Substitutions in a minibinder against a bacterial SCP-2 sterol transfer family protein

The starting design is a helical minibinder of 91 residues, set against a mostly helical patch on an SCP-2 sterol transfer family protein from an unclassified bacterium.

Target: MAVTCAEIFARMPEQFDAEVAGDWDAKVAYKIEGEGGGNWAMTVSNGSCSVAQGEVDDATATIITDCETWVGIAEGSVEPTTAFMTGKIRIEGNMADVMKAQKVIKRADA

Starting binder: SFEEYLRRNLASSEENREFVEDASDLIEAIRRRGGDDRDGMKAVYAAAYARHNGVDDLEELRRLFREGGLLKLLSEEEIREFLRRVKERLQ

Predicted starting complex, target first:
Amino acid sequence: MAVTCAEIFARMPEQFDAEVAGDWDAKVAYKIEGEGGGNWAMTVSNGSCSVAQGEVDDATATIITDCETWVGIAEGSVEPTTAFMTGKIRIEGNMADVMKAQKVIKRADA
Amino acid sequence: SFEEYLRRNLASSEENREFVEDASDLIEAIRRRGGDDRDGMKAVYAAAYARHNGVDDLEELRRLFREGGLLKLLSEEEIREFLRRVKERLQ
């Protein structure tokens, strides 16, 4: 079976690194465009991470991409920085929260 | 808009303000040379990335800017000055 974006988001809390997060609290929205896409939000609070499907209105940062790119990032075949610089990812809102979100979720090594 | 993004980040926290400040000369250069809002956002991202990863290597920055298509919009001197500002922030 092919890995779906929904499966990637569902596993995201398993990849969470509480030591890196420290006392960081945030809600980050993910808008995945195109086939297989949808909306998810990651909530980090008190050293815990949860991910829910749906739109939110209280996120401090939003990451916009497509499913192919997001799967590639999760599998370690796409570097997040390259994806951003080549226009495969767009960012809205608080840049510091985007950087922290990237750090607190462990990627598979390529 | 990008201008609204910059204003919000300047007000949101000291760290976000610092990213925008560190990228300010690059943003100005990009605009002078016909770059767009996405190009400006790449400069802010580069400041945040460098701070987050402790970047002190000119070639790493040049590679990042090359991937983003910014080398046509930025002079070598501007990139070196940006690196100097980032390194001062890390110290």
């Amino acid at each position: 079976m092919a890995v779906t974006c929904a499966e990637i988001f569902a596993r995201m809390p398993e990849q969470f690194d509480a030591e890196v997060a420290g006392d960081w609290d945030a809600k980050v929205a993910y808008k995945i465009e195109g086939e297989g896409g949808g909306n998810w939000a990651m909530t980090v609070s008190n050293g815990s991470c949860s991910v829910a499907q749906g739109e939110v209105d209280d996120a401090t940062a939003t990451i916009i991409t497509d499913c192919e790119t997001w799967v590639g990032i999760a599998e370690g075949s796409v570097e997040p920085t390259t994806a951003f610089m080549t226009g495969k990812i767009r960012i809205e809102g608080n840049m510091a929260d985007v950087m922290k979100a990237q750090k607190v979720i462990k990627r598979a090594d390529a | 808009s990008f201008e609204e993004y910059l204003r919000r980040n300047l007000a949101s926290s000291e760290e976000n303000r610092e990213f925008v400040e560190d990228a300010s000369d690059l943003i100005e250069a990009i605009r002078r040379r016909g770059g767009d809002d996405r190009d400006g956002m790449k400069a802010v991202y580069a400041a945040a990335y460098a701070r987050h990863n402790g970047v002190d290597d000119l070639e790493e920055l040049r590679r990042l800017f090359r991937e983003g298509g910014l080398l046509k919009l930025l002079s070598e001197e501007e990139i070196r000055e940006f690196l100097r500002r980032v390194k001062e922030r890390l110290q």

All structures and binding effects here are computed, and none has been checked by experiment.

Binder helices 1 and 2 meet the target's G93–N94 loop and the adjoining M95 and A96, largely through hydrogen bonds. Helix 3 lies across target T81, F84, M85, I91, M95 and M99, while helix 4 reaches target T82 and M85. Each variant is made from the baseline, meaning the best design so far.

1. Y49E+L64E replaces a helix 3 tyrosine resting on target T81 and a helix 4 leucine against target M85. With both in place, the binder is predicted to underperform the baseline by a wide margin. No reliable bound arrangement emerges. Charged carboxylates are probably poor substitutes for these packing groups, though either could be responsible.

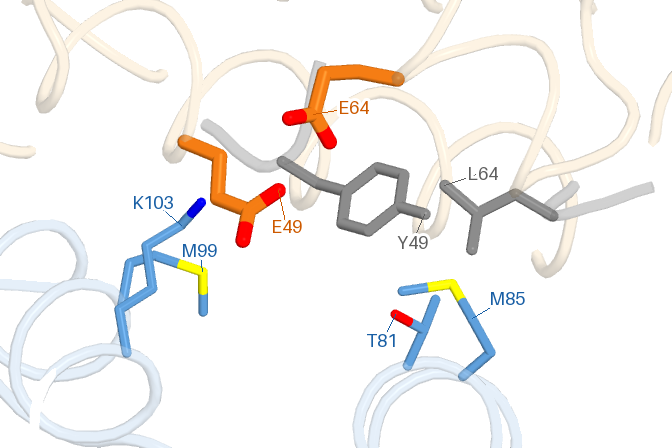
Y49E+L64E near target T81, M85, M99 and K103, with old side chains in gray, new ones in orange and target residues in blue. The close-ups each come from a single predicted structure, whose polar contacts are dashed; the description keeps to bonds found in a majority of the models.

2. N16G+G68Y changes N16 in helix 2, which hydrogen-bonds to target N94 and the backbone of M95 and A96, and G68 in helix 4, which only grazes target M85. The variant is modelled as a much weaker binder than the baseline, and its placement is uncertain. Glycine cannot supply the amide's hydrogen bonds, and tyrosine may crowd a small space, but the effects cannot be separated.

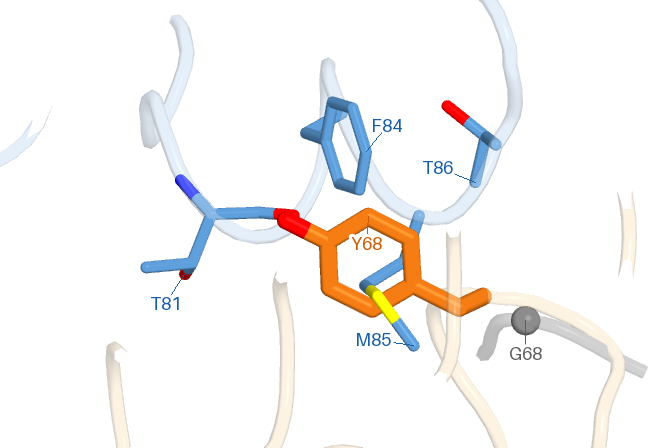
G68Y, with the variant laid onto the earlier design's pose, near target T81, F84, M85 and T86.

3. Y5H alters a helix 1 tyrosine that lies against target G93 and hydrogen-bonds to its backbone. The predicted effect is that binding gets weaker. H5 makes no lasting contact with the target, probably because the shorter side chain cannot reach the loop.

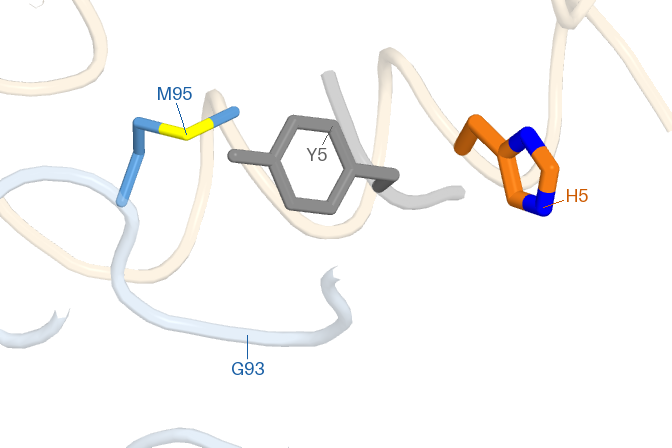
Y5H near target G93 and M95.

4. M41E puts an acid in place of a helix 3 methionine touching target F84. With it in place, the binder is predicted to roughly match the baseline, and the substitution is not kept. E41 just brushes target F84, R90 and I91, which suggests that the methionine's packing contributes little.

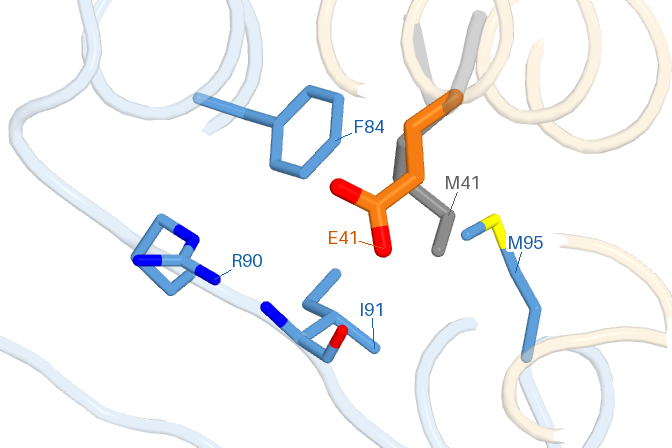
M41E near target F84, R90, I91 and M95.

5. Y45M replaces the helix 3 tyrosine nestled among target T81, F84, I91, M95 and M99. Against the baseline, this variant is computed to be the far weaker binder. M45 still meets F84, M95 and M99, but loses T81 and I91, and the binder shifts. A flexible thioether apparently cannot fill the site as tyrosine does.

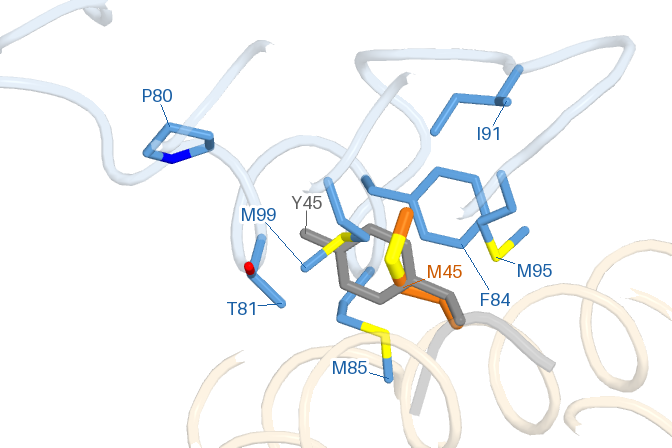
Y45M among target P80, T81, F84, M85, I91, M95 and M99.

6. K42E reverses the charge of a helix 3 lysine that lies along target M85 and hydrogen-bonds to its backbone. The expected effect is that binding gets much weaker, and the model finds no convincing placement. M85 is near the end of a target helix, where exposed carbonyls would plausibly welcome an ammonium group and repel a carboxylate.

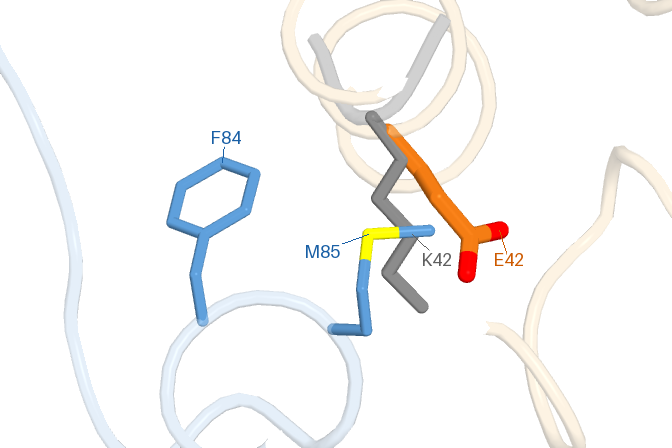
K42E, with the variant laid onto the earlier design's pose, near target F84 and M85.

7. Y45F removes only the hydroxyl from the ring that contacts target T81, F84, I91, M95 and M99. With it in place, the binder is predicted to fall far short of the baseline. F45 keeps those neighbors and adds M85, while binder N16 loses its hydrogen bond to the backbone of target A96. The hydroxyl seems to matter, but it has no evident hydrogen-bond partner on the target, and the contacts do not readily explain so large a drop.

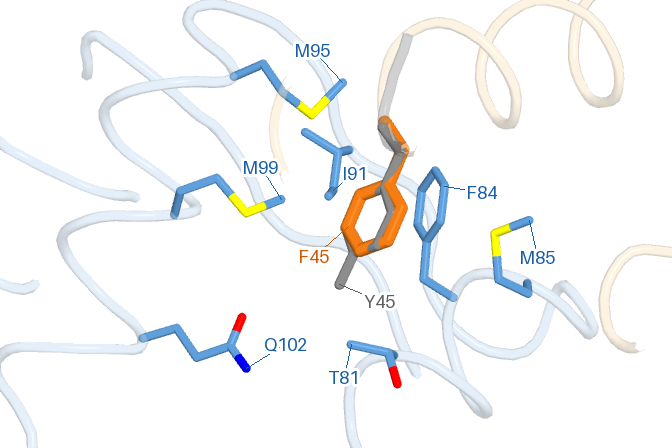
Y45F among target T81, F84, M85, I91, M95, M99 and Q102.

8. E67N shortens and neutralizes a helix 4 glutamate that touches and hydrogen-bonds to target T82. The variant is modelled as a much weaker binder than the baseline, with no dependable bound position. Asparagine can form hydrogen bonds too, so the cause may be its shorter reach or its lower tendency to form helices.

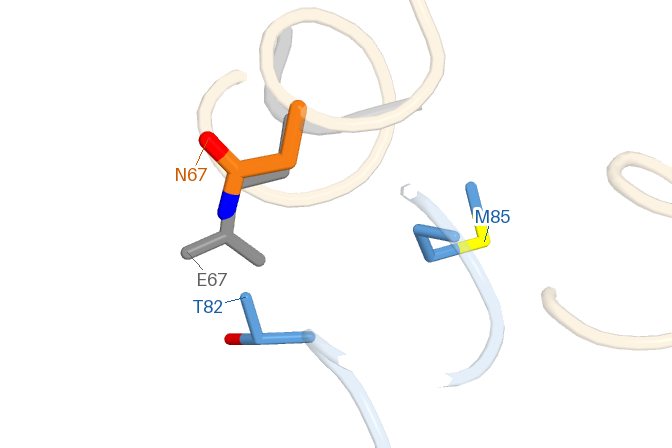
E67N near target T82 and M85.

9. H52Y enlarges a helix 3 ring that rests on target M99. The predicted effect is that binding gets stronger, and this variant becomes the baseline. Y52 covers target K100 as well as M99, and its backbone hydrogen-bonds to target K103. Binder N53 also gains a hydrogen bond to K103. The larger ring probably helps seat this part of helix 3, extending the interface along the target helix.

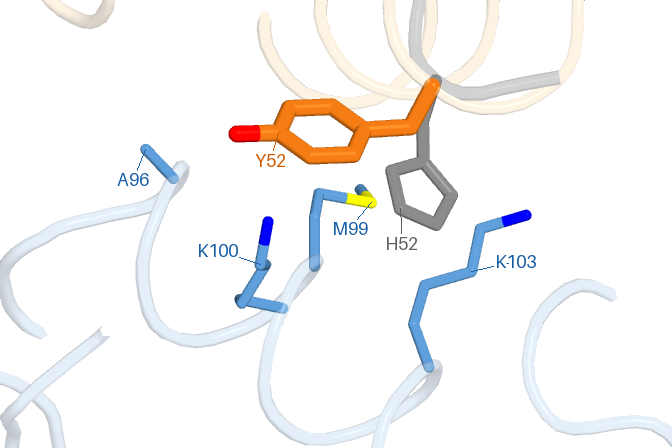
H52Y near target A96, M99, K100 and K103.

10. L10I swaps in an isomer at a helix 1 position that makes no consistent contact with the target. With it in place, the binder is predicted to outperform the baseline, so L10I is carried forward with H52Y. I10 also stays off the target, but binder N9 gains a hydrogen bond to the backbone of target M95 as binder N16 loses its own. Repacking within the binder may be involved, since that exchange alone does not explain the gain.

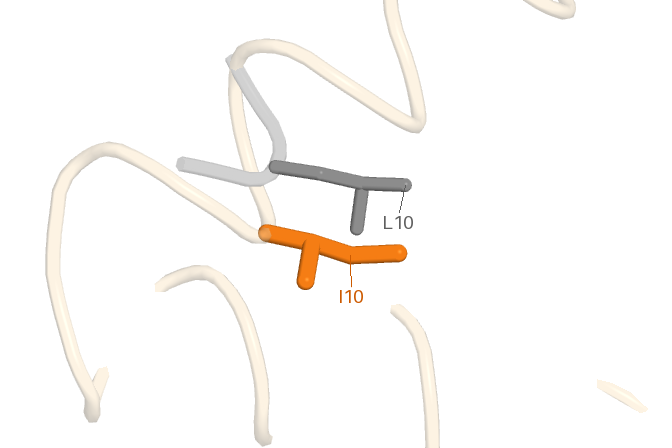
L10I, with no target residue close enough to be drawn.

11. N9L+L64M changes N9 in helix 1, now hydrogen-bonded to the backbone of target G93 and M95, and L64, which leans on target M85. The variant is computed to be a stronger binder than the baseline, and both substitutions are kept. L9 lies against target N94 and M95, M64 stays on M85, and binder Y45 now reaches M85 too. Better nonpolar packing may outweigh the lost hydrogen bonds, although neither substitution can be credited alone.

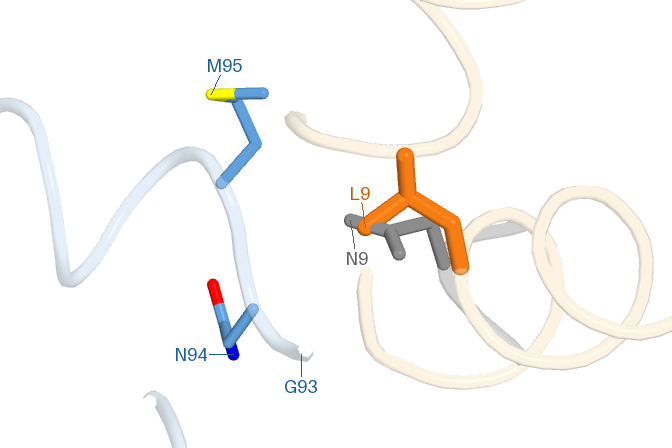
N9L near target G93, N94 and M95.

12. G34F adds a ring at a binder loop position with no persistent target contact. The expected effect is that binding gets much weaker. The complex can no longer be modelled with confidence, and direct contacts offer no explanation. Glycine allows backbone angles that other residues resist, so the loop may need it to arrange the helices.

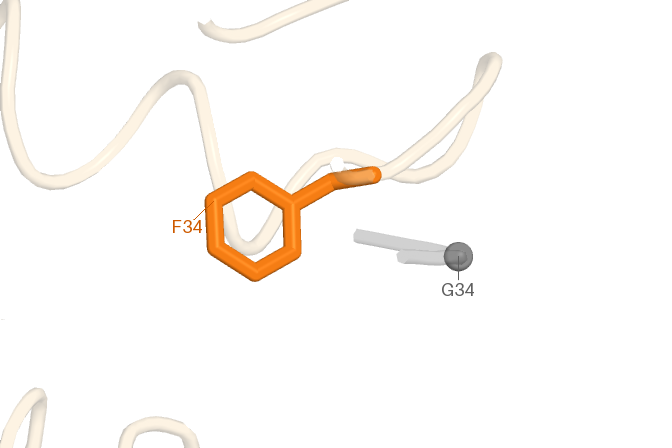
G34F, with the variant laid onto the earlier design's pose and no target residue close enough to be drawn.

13. K42E comes up again on the current baseline, where the lysine touches target F84 and M85 and hydrogen-bonds to the M85 backbone. With it in place, the binder is predicted to underperform the baseline badly. E42 still touches M85 but lacks the hydrogen bond. The binder shifts, its Y5 leaves target G93, and its N16 no longer bonds to target N94. The lysine therefore seems to help position the wider interface.

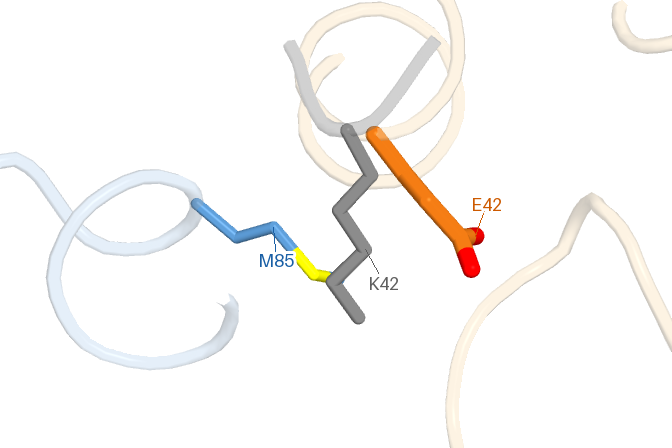
K42E near target M85, with the old binder laid onto the new pose.

14. Y45E introduces a charge where tyrosine contacts target T81, F84, M85, I91, M95 and M99. Against the baseline, the variant is modelled as the far weaker binder. E45 retains only M95, while binder Y5 loses target G93 and binder K42 loses target F84. Binder E15 gains a salt bridge to target K100, and binder R38 presses against the like-charged target R90. A carboxylate probably fits poorly in this largely nonpolar site.

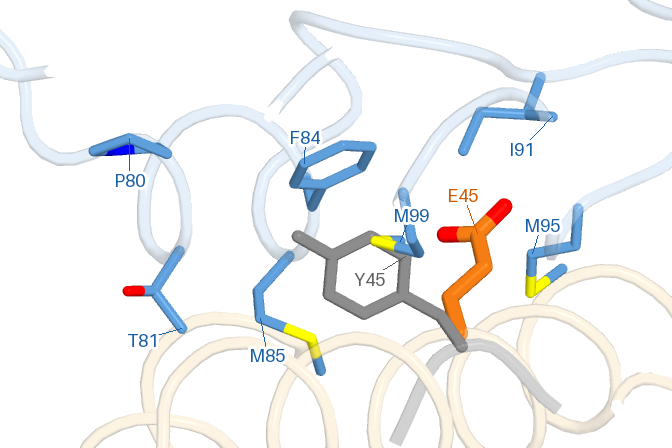
Y45E among target P80, T81, F84, M85, I91, M95 and M99.

15. Y45N puts a small neutral amide in place of the same tyrosine, amid target F84, I91 and the nearby methionines. The predicted effect is that binding gets much weaker. N45 touches F84 and hydrogen-bonds to the backbone of target F84 and I89. Binder Y5 moves from target G93 to I91 and E92, and binder N16 loses its bond to target N94. The new polar contacts apparently cannot make up for the tyrosine's broad packing.

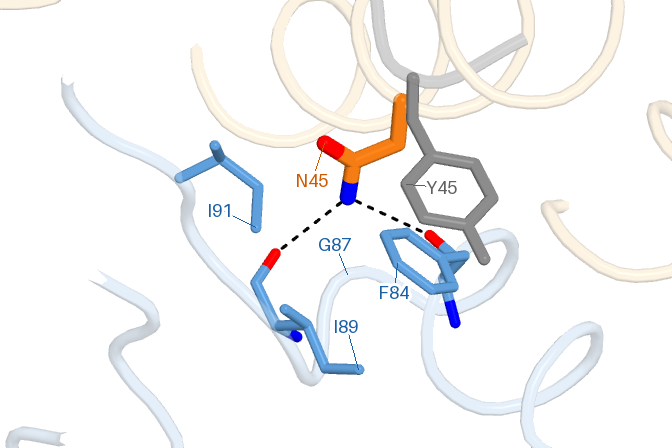
Y45N near target F84, G87, I89 and I91, with the old binder laid onto the new pose.

16. E67K reverses the charge of the glutamate that touches and hydrogen-bonds to target T82. With it in place, the binder is predicted to be about level with the baseline, which keeps E67. K67 makes the same kinds of contact with T82. Taken with E67N, this suggests that a long, helix-friendly polar side chain matters more here than the sign of its charge.

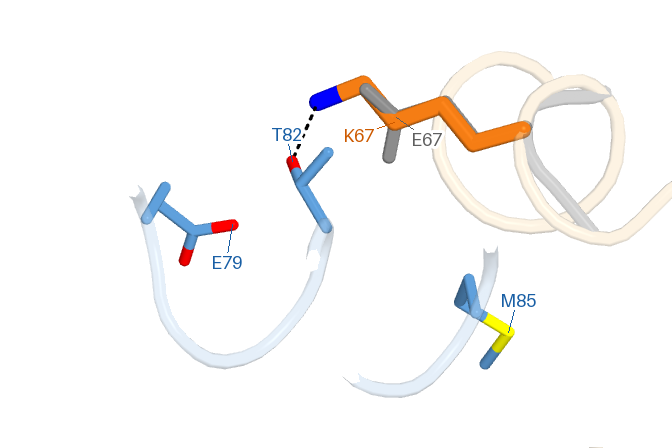
E67K near target E79, T82 and M85.

17. S12T+A48L enlarges S12 in helix 1, which skims target N94, and A48 in helix 3, which sits against target M95 and M99. The variant is computed to be a weaker binder than the baseline. T12 remains marginal, L48 adds target A96, and binder E15 forms a salt bridge to target K100. However, binder L9 and F19 lose M95, and binder N16 loses its bond to the A96 backbone. Leucine may be wedging its neighbors away, though S12T could contribute.

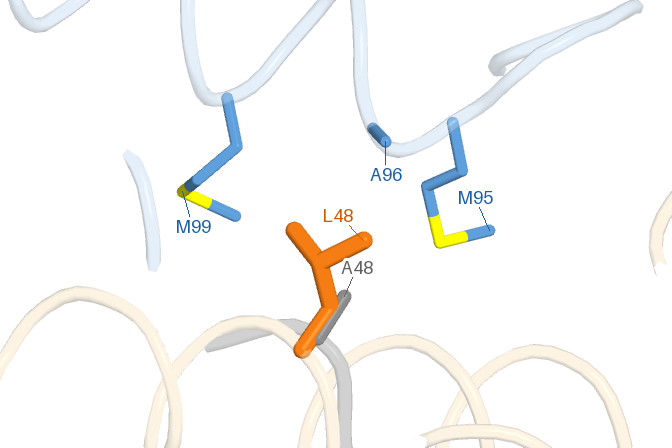
A48L near target M95, A96 and M99.

18. F19N+A48G removes a helix 2 ring lying on target M95 and A96, along with the methyl facing target M95 and M99. The expected effect is that binding gets much weaker. N19 makes no stable contact, G48 hardly reaches M99, and binder Y45 loses target M85. The combined loss of nonpolar packing is the likely cause, and a salt bridge gained between binder E15 and target K100 does not offset it.

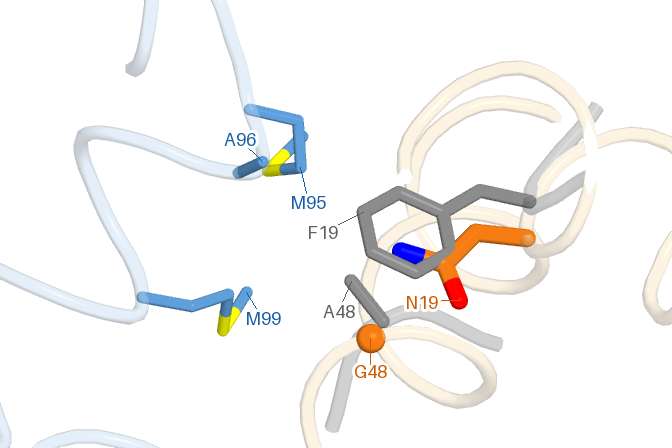
F19N+A48G near target M95, A96 and M99.

19. V44K+Y49F changes a helix 3 valine in slight contact with target M95 and the tyrosine resting on target T81. With both in place, the binder is predicted to trail the baseline by a long way. K44 and F49 keep much the same contacts, yet binder Y5 loses target G93 and binder L9 loses target M95. A lysine in nonpolar surroundings may displace helix 1, but the missing hydroxyl at position 49 cannot be ruled out.

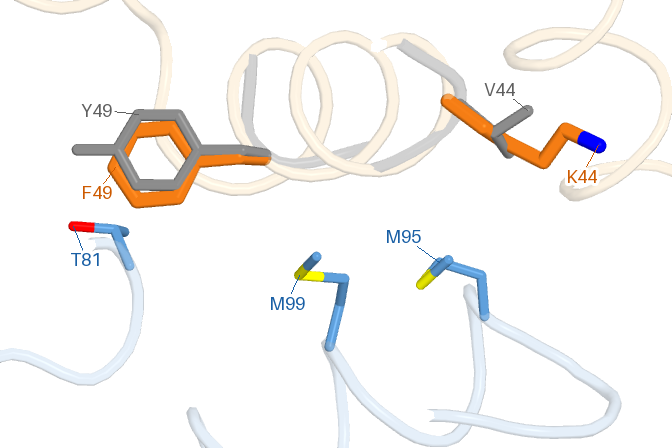
V44K+Y49F near target T81, M95 and M99.

The best design overall is variant 11, which carries N9L+L10I+H52Y+L64M. It is predicted to bind far better than the starting design, and its interface is modelled with confidence.

Final binder: SFEEYLRRLIASSEENREFVEDASDLIEAIRRRGGDDRDGMKAVYAAAYARYNGVDDLEELRRMFREGGLLKLLSEEEIREFLRRVKERLQ

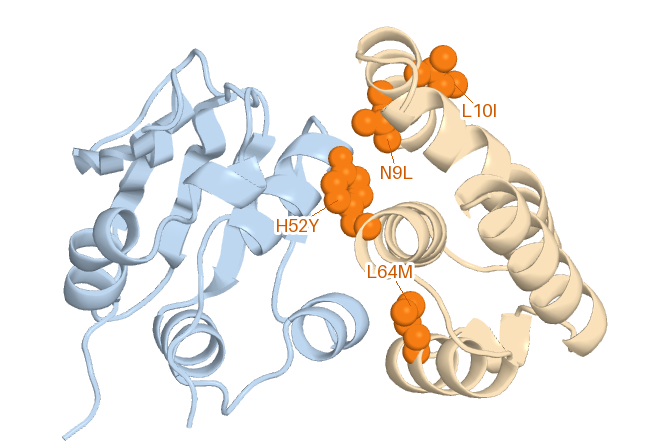
The whole final complex, with the target in pale blue, the binder in pale orange and the side chains that differ from the start as orange spheres.

For this target, the predictions favor close nonpolar packing over F84, M85, M95 and M99, centered on a tyrosine at binder position 45, where even phenylalanine falls well short. On the binder, Y52 extends that surface toward target K100 and K103, and I10 seems to help indirectly. The favored design also uses L9, F19, a small A48, Y49 and M64 for packing, although the evidence for each comes from paired substitutions.

Around that core, the predictions favor polar groups that reach their partners: binder Y5 to the backbone of target G93, binder K42 to the backbone of target M85, and a long side chain, glutamate or lysine, from binder position 67 to target T82. Binder N16, bonded to target N94 and A96, probably belongs with them. Binder position 41 tolerates an acid, but the models argue against one at 42, against replacing Y45 or shortening residues 5 and 67, and against a bulky ring in place of the loop glycine G34.